Nanobody design against a DUF86 domain-containing protein

A helix-borne tyrosine, with a broad ring and a hydroxyl that can form hydrogen bonds, marks this site on a DUF86 domain-containing protein from Pseudonocardiaceae. Every structure and binding effect described here is a computed prediction, not a measurement.

The target sequence, possibly one domain of the protein: MKRSTFDRLNDILDAAERARRICPPDPAGMAEDTIQLSLTKLVEIIGEAANHVDAEVRAAHPGIPWRKIVGMRNHTVHNYVEVDLYTVWAVVAEELPRLVPQIKAILETLPDQD

The starting nanobody: QVQLQESGGGLVQPGGSLRLSCAASGLSSSVNLMSWYRQAPGKERELVATTSGSVNWTQYADSVKGRFTISRDNAKNTVSLQMNSLKPEDTAVYYCNLIEFDWLEKETYWGQGTQVTVSS

Predicted structure:
Amino acid sequence: MKRSTFDRLNDILDAAERARRICPPDPAGMAEDTIQLSLTKLVEIIGEAANHVDAEVRAAHPGIPWRKIVGMRNHTVHNYVEVDLYTVWAVVAEELPRLVPQIKAILETLPDQD
Amino acid sequence: QVQLQESGGGLVQPGGSLRLSCAASGLSSSVNLMSWYRQAPGKERELVATTSGSVNWTQYADSVKGRFTISRDNAKNTVSLQMNSLKPEDTAVYYCNLIEFDWLEKETYWGQGTQVTVSS
């Protein structure tokens, strides 16, 4: 395992923490353009970082839904429908808090760095 | 499997009231939306009201605001639509809808529909 996977896992943690700070208490707040653009971009960043985590590391942690997380790298809000904004809000509010401790646990298992 | 059972439709005079109910079973996620849609003859199906399973959040079509109230009992996974001050324009088949979310992925389910007829 190399420094690149370590950096990518920390990118996930950083983006998740930034998303948590911005996340409105309920989906009505997603109507605000800055919030919806920021949260949408942050989930895309998480997906992109997850895409670059070494395949061996992902395979060692099959309890994390890597395919679904990586799929977020291409998500865009094309339809401007409330359901799409609700989906982004729900990932940030409901899924990311459960993901964070699992990513931290992976970091603890990585081989020594240079 | 997810199943949706609708009830409460019927015939009512203008100005009257009806209460629709939809019971959902087999849900796999608390992150979901339950909604009512309606479809009048010759028209496209339209959203009437929506509510979340995980937070206290609702949305209404402009045409029903102030007259219809959506409510949800998460213990029973039941959504209701109280329809007051009914108009002939509300005549339609009303469908229960459930969308379950798993990350950004969605799975959509529909009820069979219940007829509401508002006739003078």
């Amino acid at each position: 395992m190399k420094r690149s996977t370590f950096d990518r896992l920390n990118d996930i943690l950083d983006a998740a923490e930034r998303a948590r700070r911005i996340c409105p208490p309920d989906p009505a707040g997603m109507a605000e353009d800055t919030i919806q653009l920021s949260l949408t971009k942050l989930v895309e960043i998480i997906g992109e970082a997850a895409n670059h985590v070494d395949a061996e590391v992902r395979a060692a942690h099959p309890g994390i839904p890597w395919r679904k997380i990586v799929g977020m790298r291409n998500h865009t809000v094309h339809n401007y429908v409330e359901v799409d904004l609700y989906t982004v809000w729900a990932v940030v509010a409901e899924e990311l808090p459960r993901l964070v401790p699992q990513i931290k646990a992976i970091l603890e298992t990585l081989p020594d760095q240079d | 499997q997810v199943q949706l059972q609708e009830s409460g439709g019927g015939l009512v005079q203008p100005g009257g009231s009806l209460r629709l109910s939809c019971a959902a079973s087999g849900l796999s996620s608390s992150v979901n939306l339950m909604s009512w849609y309606r479809q009048a003859p010759g028209k496209e199906r339209e959203l009437v009201a929506t509510t979340s399973g995980s937070v206290n959040w609702t949305q209404y079509a402009d045409s029903v605001k102030g007259r219809f109230t959506i409510s949800r009992d998460n213990a029973k996974n039941t959504v209701s639509l109280q329809m007051n001050s009914l108009k002939p324009e509300d005549t339609a088949v009303y469908y229960c809808n459930l969308i379950e979310f798993d990350w950004l992925e969605k799975e959509t389910y529909w009820g069979q529909g219940t007829q509401v007829t508002v006739s003078s």

Numbering runs sequentially along each chain, without an antibody scheme. That tyrosine is the target's Tyr86, approached by all three of the nanobody's binding loops, CDR1 to CDR3. Each step makes replacements in the current lead, initially the starting nanobody, and is compared with it.

The first step changes leucine 33 to arginine in CDR1, where leucine rests against the target's Tyr86. Predicted binding is unchanged. Arginine keeps that contact, perhaps because its long hydrocarbon stem can stand in for leucine.

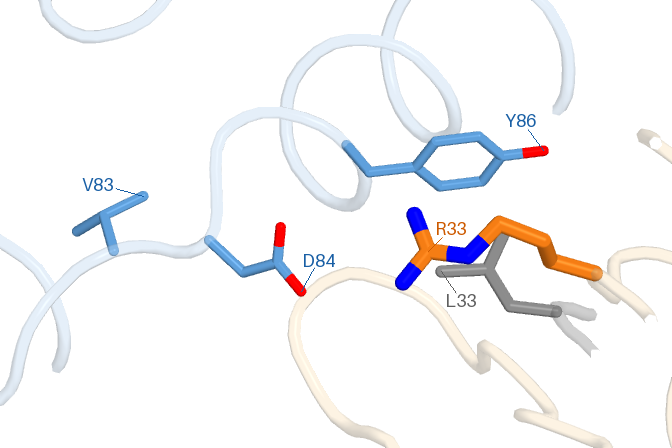
Leucine 33 to arginine near the target's Val83, Asp84 and Tyr86, with the old side chain gray, the new one orange and target residues blue. Only one of the repeated predictions is pictured each time, with dashes for its possible hydrogen bonds; some don't hold up in repeat predictions, and the text doesn't count them.

In CDR3, changing lysine 106 to arginine alters a salt bridge to the target's Asp84. The variant ranks about the same. The bridge survives, so either positive group seems to serve.

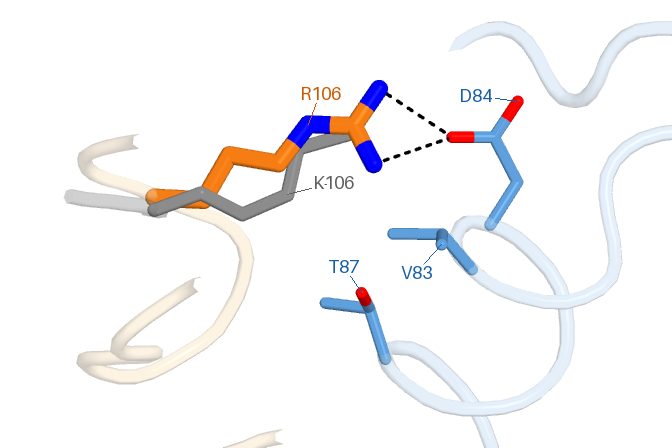
Lysine 106 to arginine, with the target's Val83, Asp84 and Thr87.

Next come serine 54 to aspartate in CDR2 and phenylalanine 101 to leucine in CDR3. The serine hydrogen-bonds to the target's Tyr86, while the phenylalanine lies against Val83, Tyr86 and Thr87. The ranking hardly moves. Aspartate keeps the hydrogen bond but sits near the target's like-charged Glu94, and leucine no longer reaches Val83.

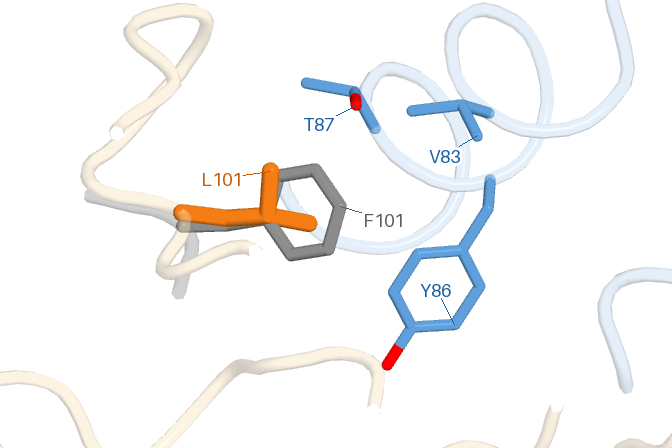
Phenylalanine 101 to leucine, with the target's Val83, Tyr86 and Thr87.

Another step pairs tryptophan 57 to serine with phenylalanine 101 to tryptophan. The former, in CDR2, covers the target's Pro27, Ala28 and Tyr86; the latter touches Val83, Tyr86 and Thr87. The pair is predicted to impair binding. The nanobody shifts, Ser57 hydrogen-bonds to the target's Glu82, and Trp101 misses Tyr86. Lost ring surface at 57 or added bulk at 101 could be responsible.

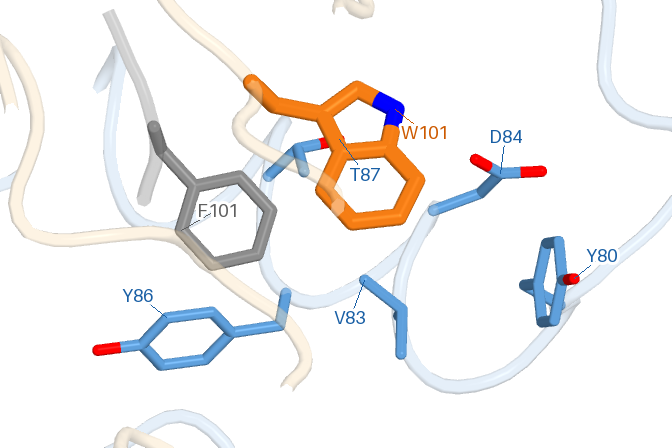
Phenylalanine 101 to tryptophan, with the target's Tyr80, Val83, Asp84, Tyr86 and Thr87.

Phenylalanine 101 to leucine now appears alone, again beside the target's Val83, Tyr86 and Thr87. Predicted binding holds steady. Leucine keeps the latter two contacts, suggesting that Val83 is dispensable here and that the earlier Asp54 was also roughly neutral.

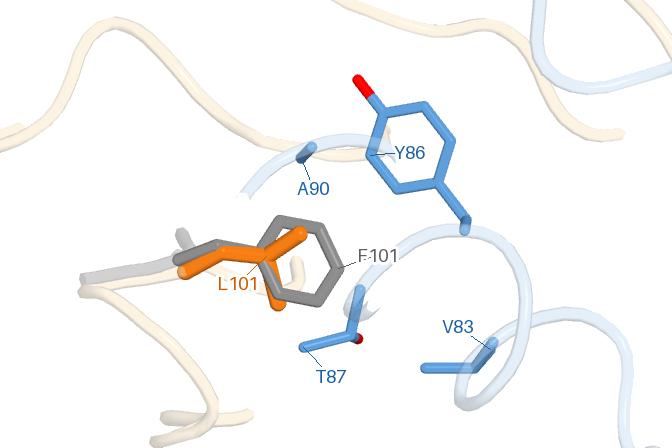
Phenylalanine 101 to leucine, with the target's Val83, Tyr86, Thr87 and Ala90.

Changing leucine 104 to glycine removes a CDR3 side chain nestled among the target's Met72, His75, Thr87, Val88 and Val91. The design ranks better and becomes the current lead. Those contacts give way to a backbone hydrogen bond with His75. Glycine may let the loop settle with less strain, so abundant contacts need not mean a comfortable fit.

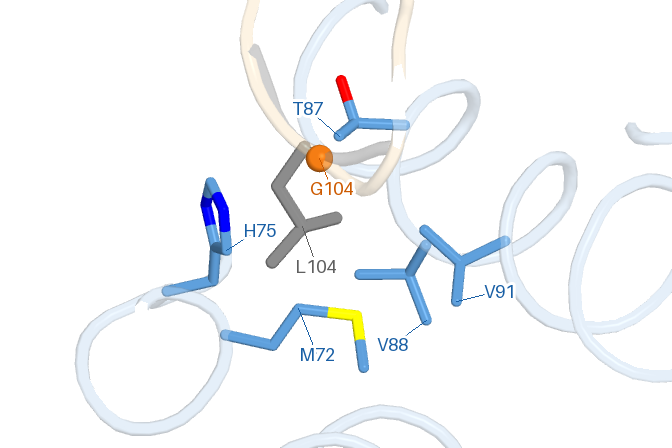
Leucine 104 to glycine, with the target's Met72, His75, Thr87, Val88 and Val91.

The next step combines phenylalanine 101 to asparagine, at the target's Val83, Tyr86 and Thr87, with lysine 106 to aspartate, at the bridge to Asp84. By the model, this variant is less likely to bind. Asn101 touches only Tyr86, while Asp106 hydrogen-bonds to the target's His78 and Thr87. Losing either nonpolar surface or the salt bridge could explain the drop.

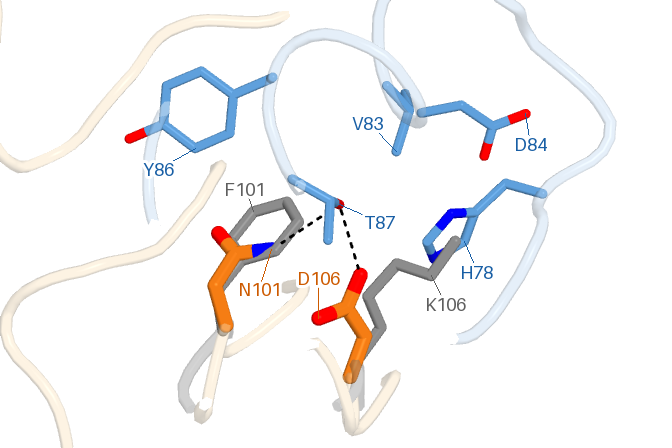
Phenylalanine 101 to asparagine and lysine 106 to aspartate, with the target's His78, Val83, Asp84, Tyr86 and Thr87.

Valine 31 to methionine comes with tryptophan 103 to asparagine. The CDR1 valine touches the target's Glu94; the CDR3 tryptophan fills a pocket lined by Pro65, Lys68, Ile69, Met72, Val91, Glu95, Leu96 and Leu99. Predicted binding is sharply reduced, and no reliable arrangement emerges. Emptying that largely hydrophobic pocket is the likelier cause, though methionine may contribute.

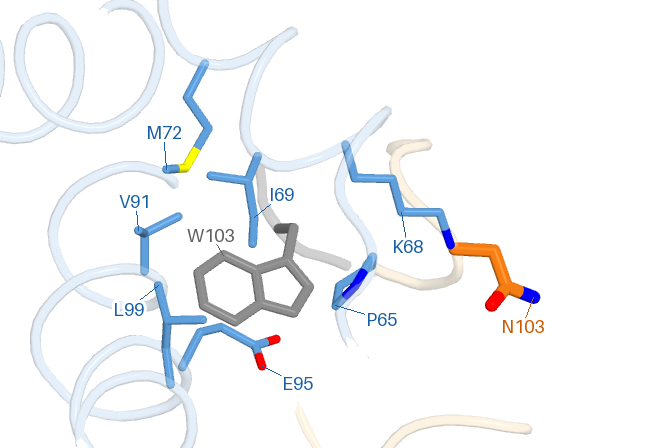
Tryptophan 103 to asparagine, laid onto the earlier design's pose, with the target's Pro65, Lys68, Ile69, Met72, Val91, Glu95 and Leu99.

Leucine 33 to valine shortens a side chain resting on the target's Tyr86. It ranks worse. Valine still touches the ring, so the contacts offer no explanation; it may lack the reach of leucine and arginine.

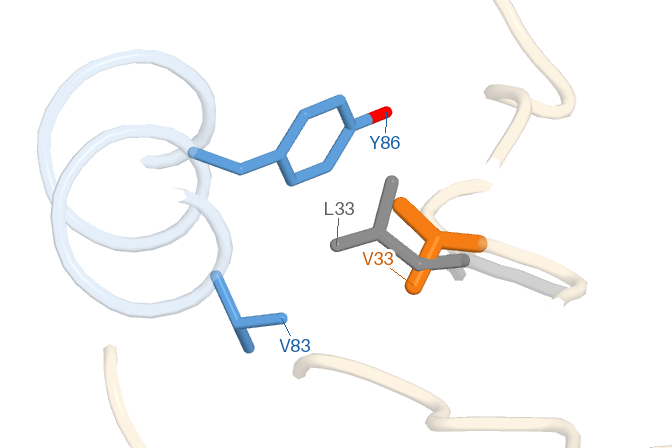
Leucine 33 to valine, with the target's Val83 and Tyr86.

Phenylalanine 101 to tyrosine adds a hydroxyl to the ring beside the target's Val83, Tyr86 and Thr87. This is expected to enhance affinity, and joins Gly104 in the current lead. Tyrosine keeps Tyr86 and Thr87 but shows no new hydrogen bond. Small adjustments elsewhere may matter: the binder's Trp57 reaches the target's Asp26, and its Glu105 gains contact with His75 while losing a bridge to Arg67.

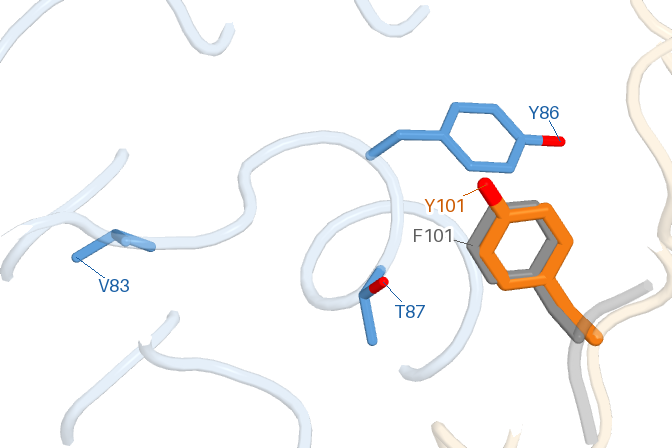
Phenylalanine 101 to tyrosine, with the target's Val83, Tyr86 and Thr87.

In CDR1, asparagine 32 to tyrosine enlarges a residue that only grazes the target's Tyr86. Predicted binding stays level. The binder's Glu105 regains its bridge to the target's Arg67, but the new ring remains peripheral, which probably explains the indifference.

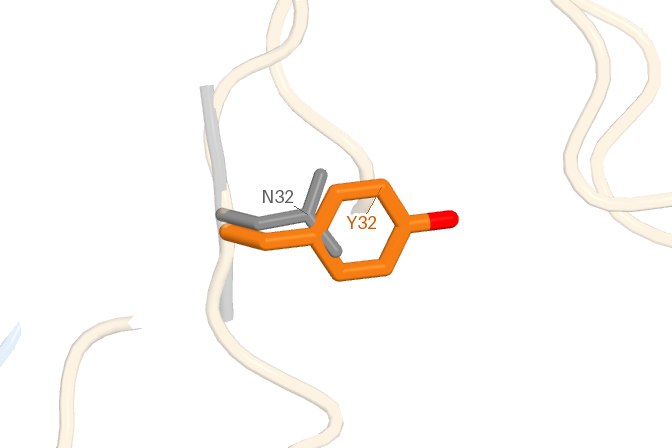
Asparagine 32 to tyrosine, with no target residue close enough to draw.

Tryptophan 57 to valine accompanies lysine 106 to isoleucine. The tryptophan lies over the target's Asp26, Pro27 and Tyr86, and the lysine pairs with Asp84. The variant ranks far worse, with no dependable placement on the target. A broad ring and a charge disappear together, so their shares cannot be separated.

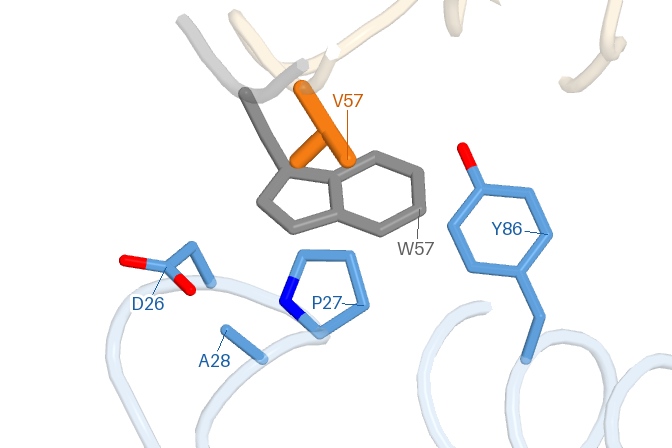
Tryptophan 57 to valine, with the target's Asp26, Pro27, Ala28 and Tyr86.

Leucine 33 to tyrosine revisits the contact with the target's Tyr86. The model finds binding much less likely. The new ring meets the target's Pro27 instead, suggesting that it is too broad and rigid for a space that accepts flexible arginine.

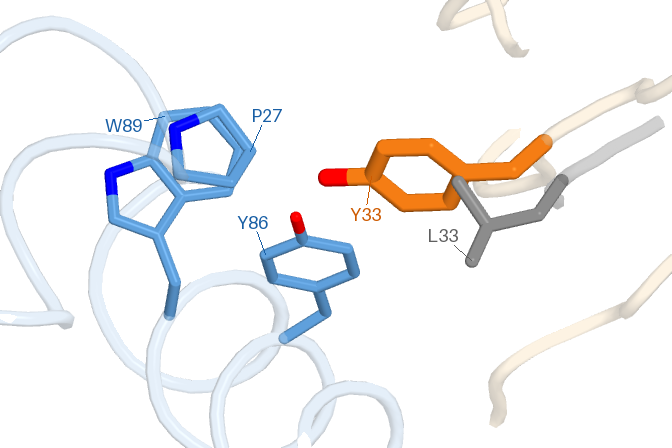
Leucine 33 to tyrosine, with the target's Pro27, Tyr86 and Trp89.

Serine 54 to threonine is paired with isoleucine 99 to threonine. By now the serine hydrogen-bonds to the target's Glu94, and the CDR3 isoleucine has no lasting target contact. Predicted binding is improved, and both enter the current lead. Thr54 keeps the bond and also nestles against Glu94, plausibly through its added methyl. Thr99 stays off the target but could act indirectly, so neither earns sole credit. The binder's Glu105 again bridges to the target's Arg67.

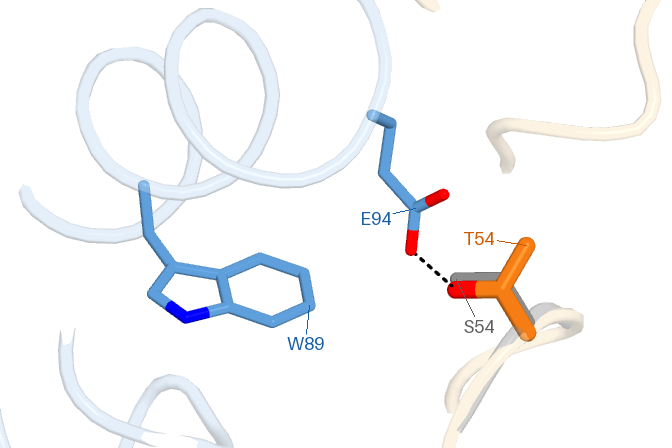
Serine 54 to threonine, with the target's Trp89 and Glu94.

Serine 30 to aspartate adds charge at a CDR1 position with no regular partner. The ranking is essentially unchanged. A salt bridge forms with the target's Arg98, but at the interface's edge it may barely repay the water it displaces.

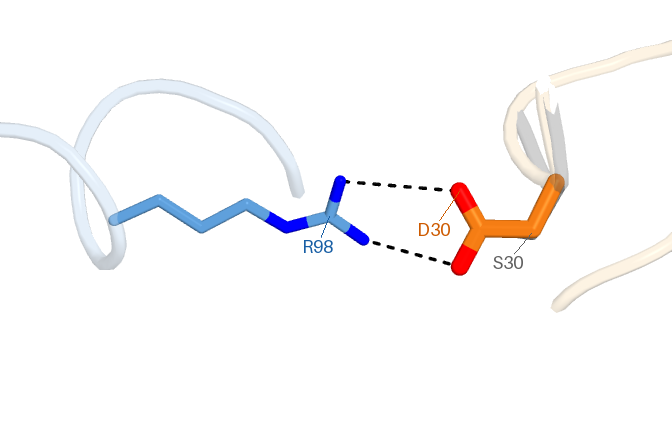
Serine 30 to aspartate, with the target's Arg98.

Serine 52 to methionine lengthens a CDR2 residue that now just brushes the target's Tyr86. It is expected to reduce affinity greatly. Methionine reaches the target's Pro27, Tyr86 and Trp89, yet probably crowds a space suited to something small.

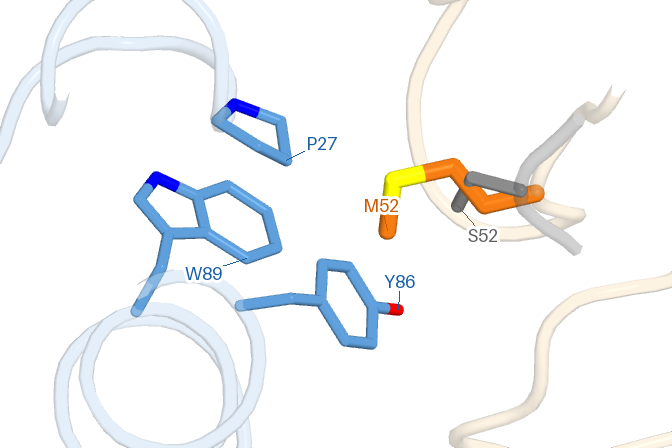
Serine 52 to methionine, with the target's Pro27, Tyr86 and Trp89.

Valine 55 to leucine and tyrosine 101 to tryptophan enlarge residues resting on the target's Trp89 and Tyr86, respectively. Together they rank far worse. Both contacts persist, and Trp101 adds a hydrogen bond to the target's Thr87, but the binder's Thr54 and Glu105 lose their packing against Glu94 and Lys68. Extra bulk at either position may unseat these contacts.

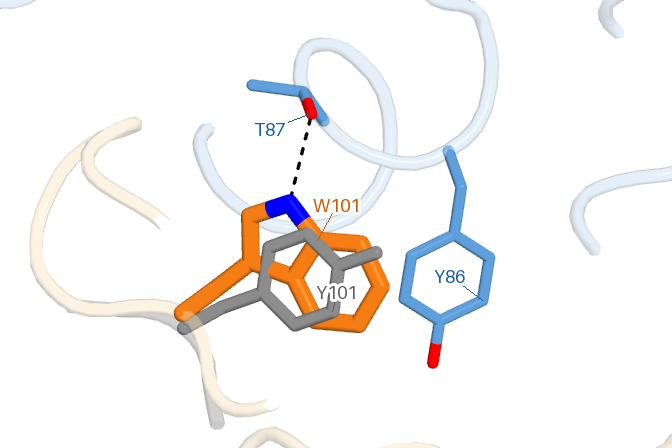
Tyrosine 101 to tryptophan, with the target's Tyr86 and Thr87.

The best design overall carries Thr54, Thr99, Tyr101 and Gly104. It ranks far better than the start, with a confidently predicted interface.

Its sequence: QVQLQESGGGLVQPGGSLRLSCAASGLSSSVNLMSWYRQAPGKERELVATTSGTVNWTQYADSVKGRFTISRDNAKNTVSLQMNSLKPEDTAVYYCNLTEYDWGEKETYWGQGTQVTVSS

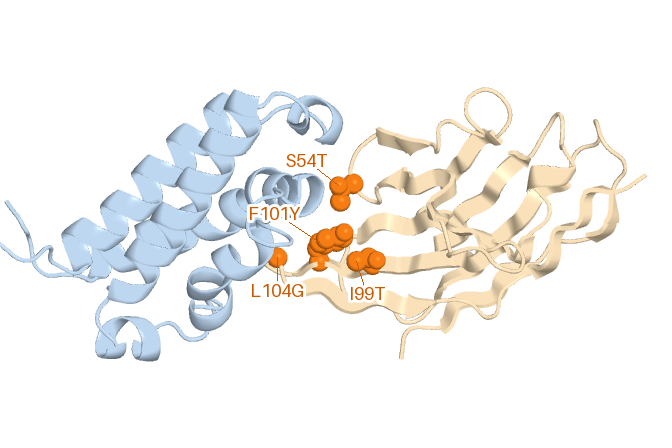
The final complex, with the target pale blue, the binder pale orange and side chains that differ from the start as orange spheres.

For this target, the predictions favor a binder with a large aromatic residue, Trp103, in the hydrophobic pocket, and glycine beside it at 104. The target's Tyr86 is best met by tyrosine at 101 and a long, flexible side chain such as leucine at 33. The binder's Trp57 covers the target's Asp26, Pro27 and Ala28, its Val55 meets Trp89, and its Val31 and Thr54 meet Glu94. Complementary charges complete the interface: the binder's Asp102 with the target's Lys68, Glu105 with Arg67, and lysine or arginine at 106 with Asp84.

The predictions argue against methionine at 52 and valine or tyrosine at 33. With less certainty, because these replacements came in pairs, they also discourage shrinking Trp57 or Trp103, removing the positive charge at 106, enlarging Val55, and placing tryptophan or asparagine at 101.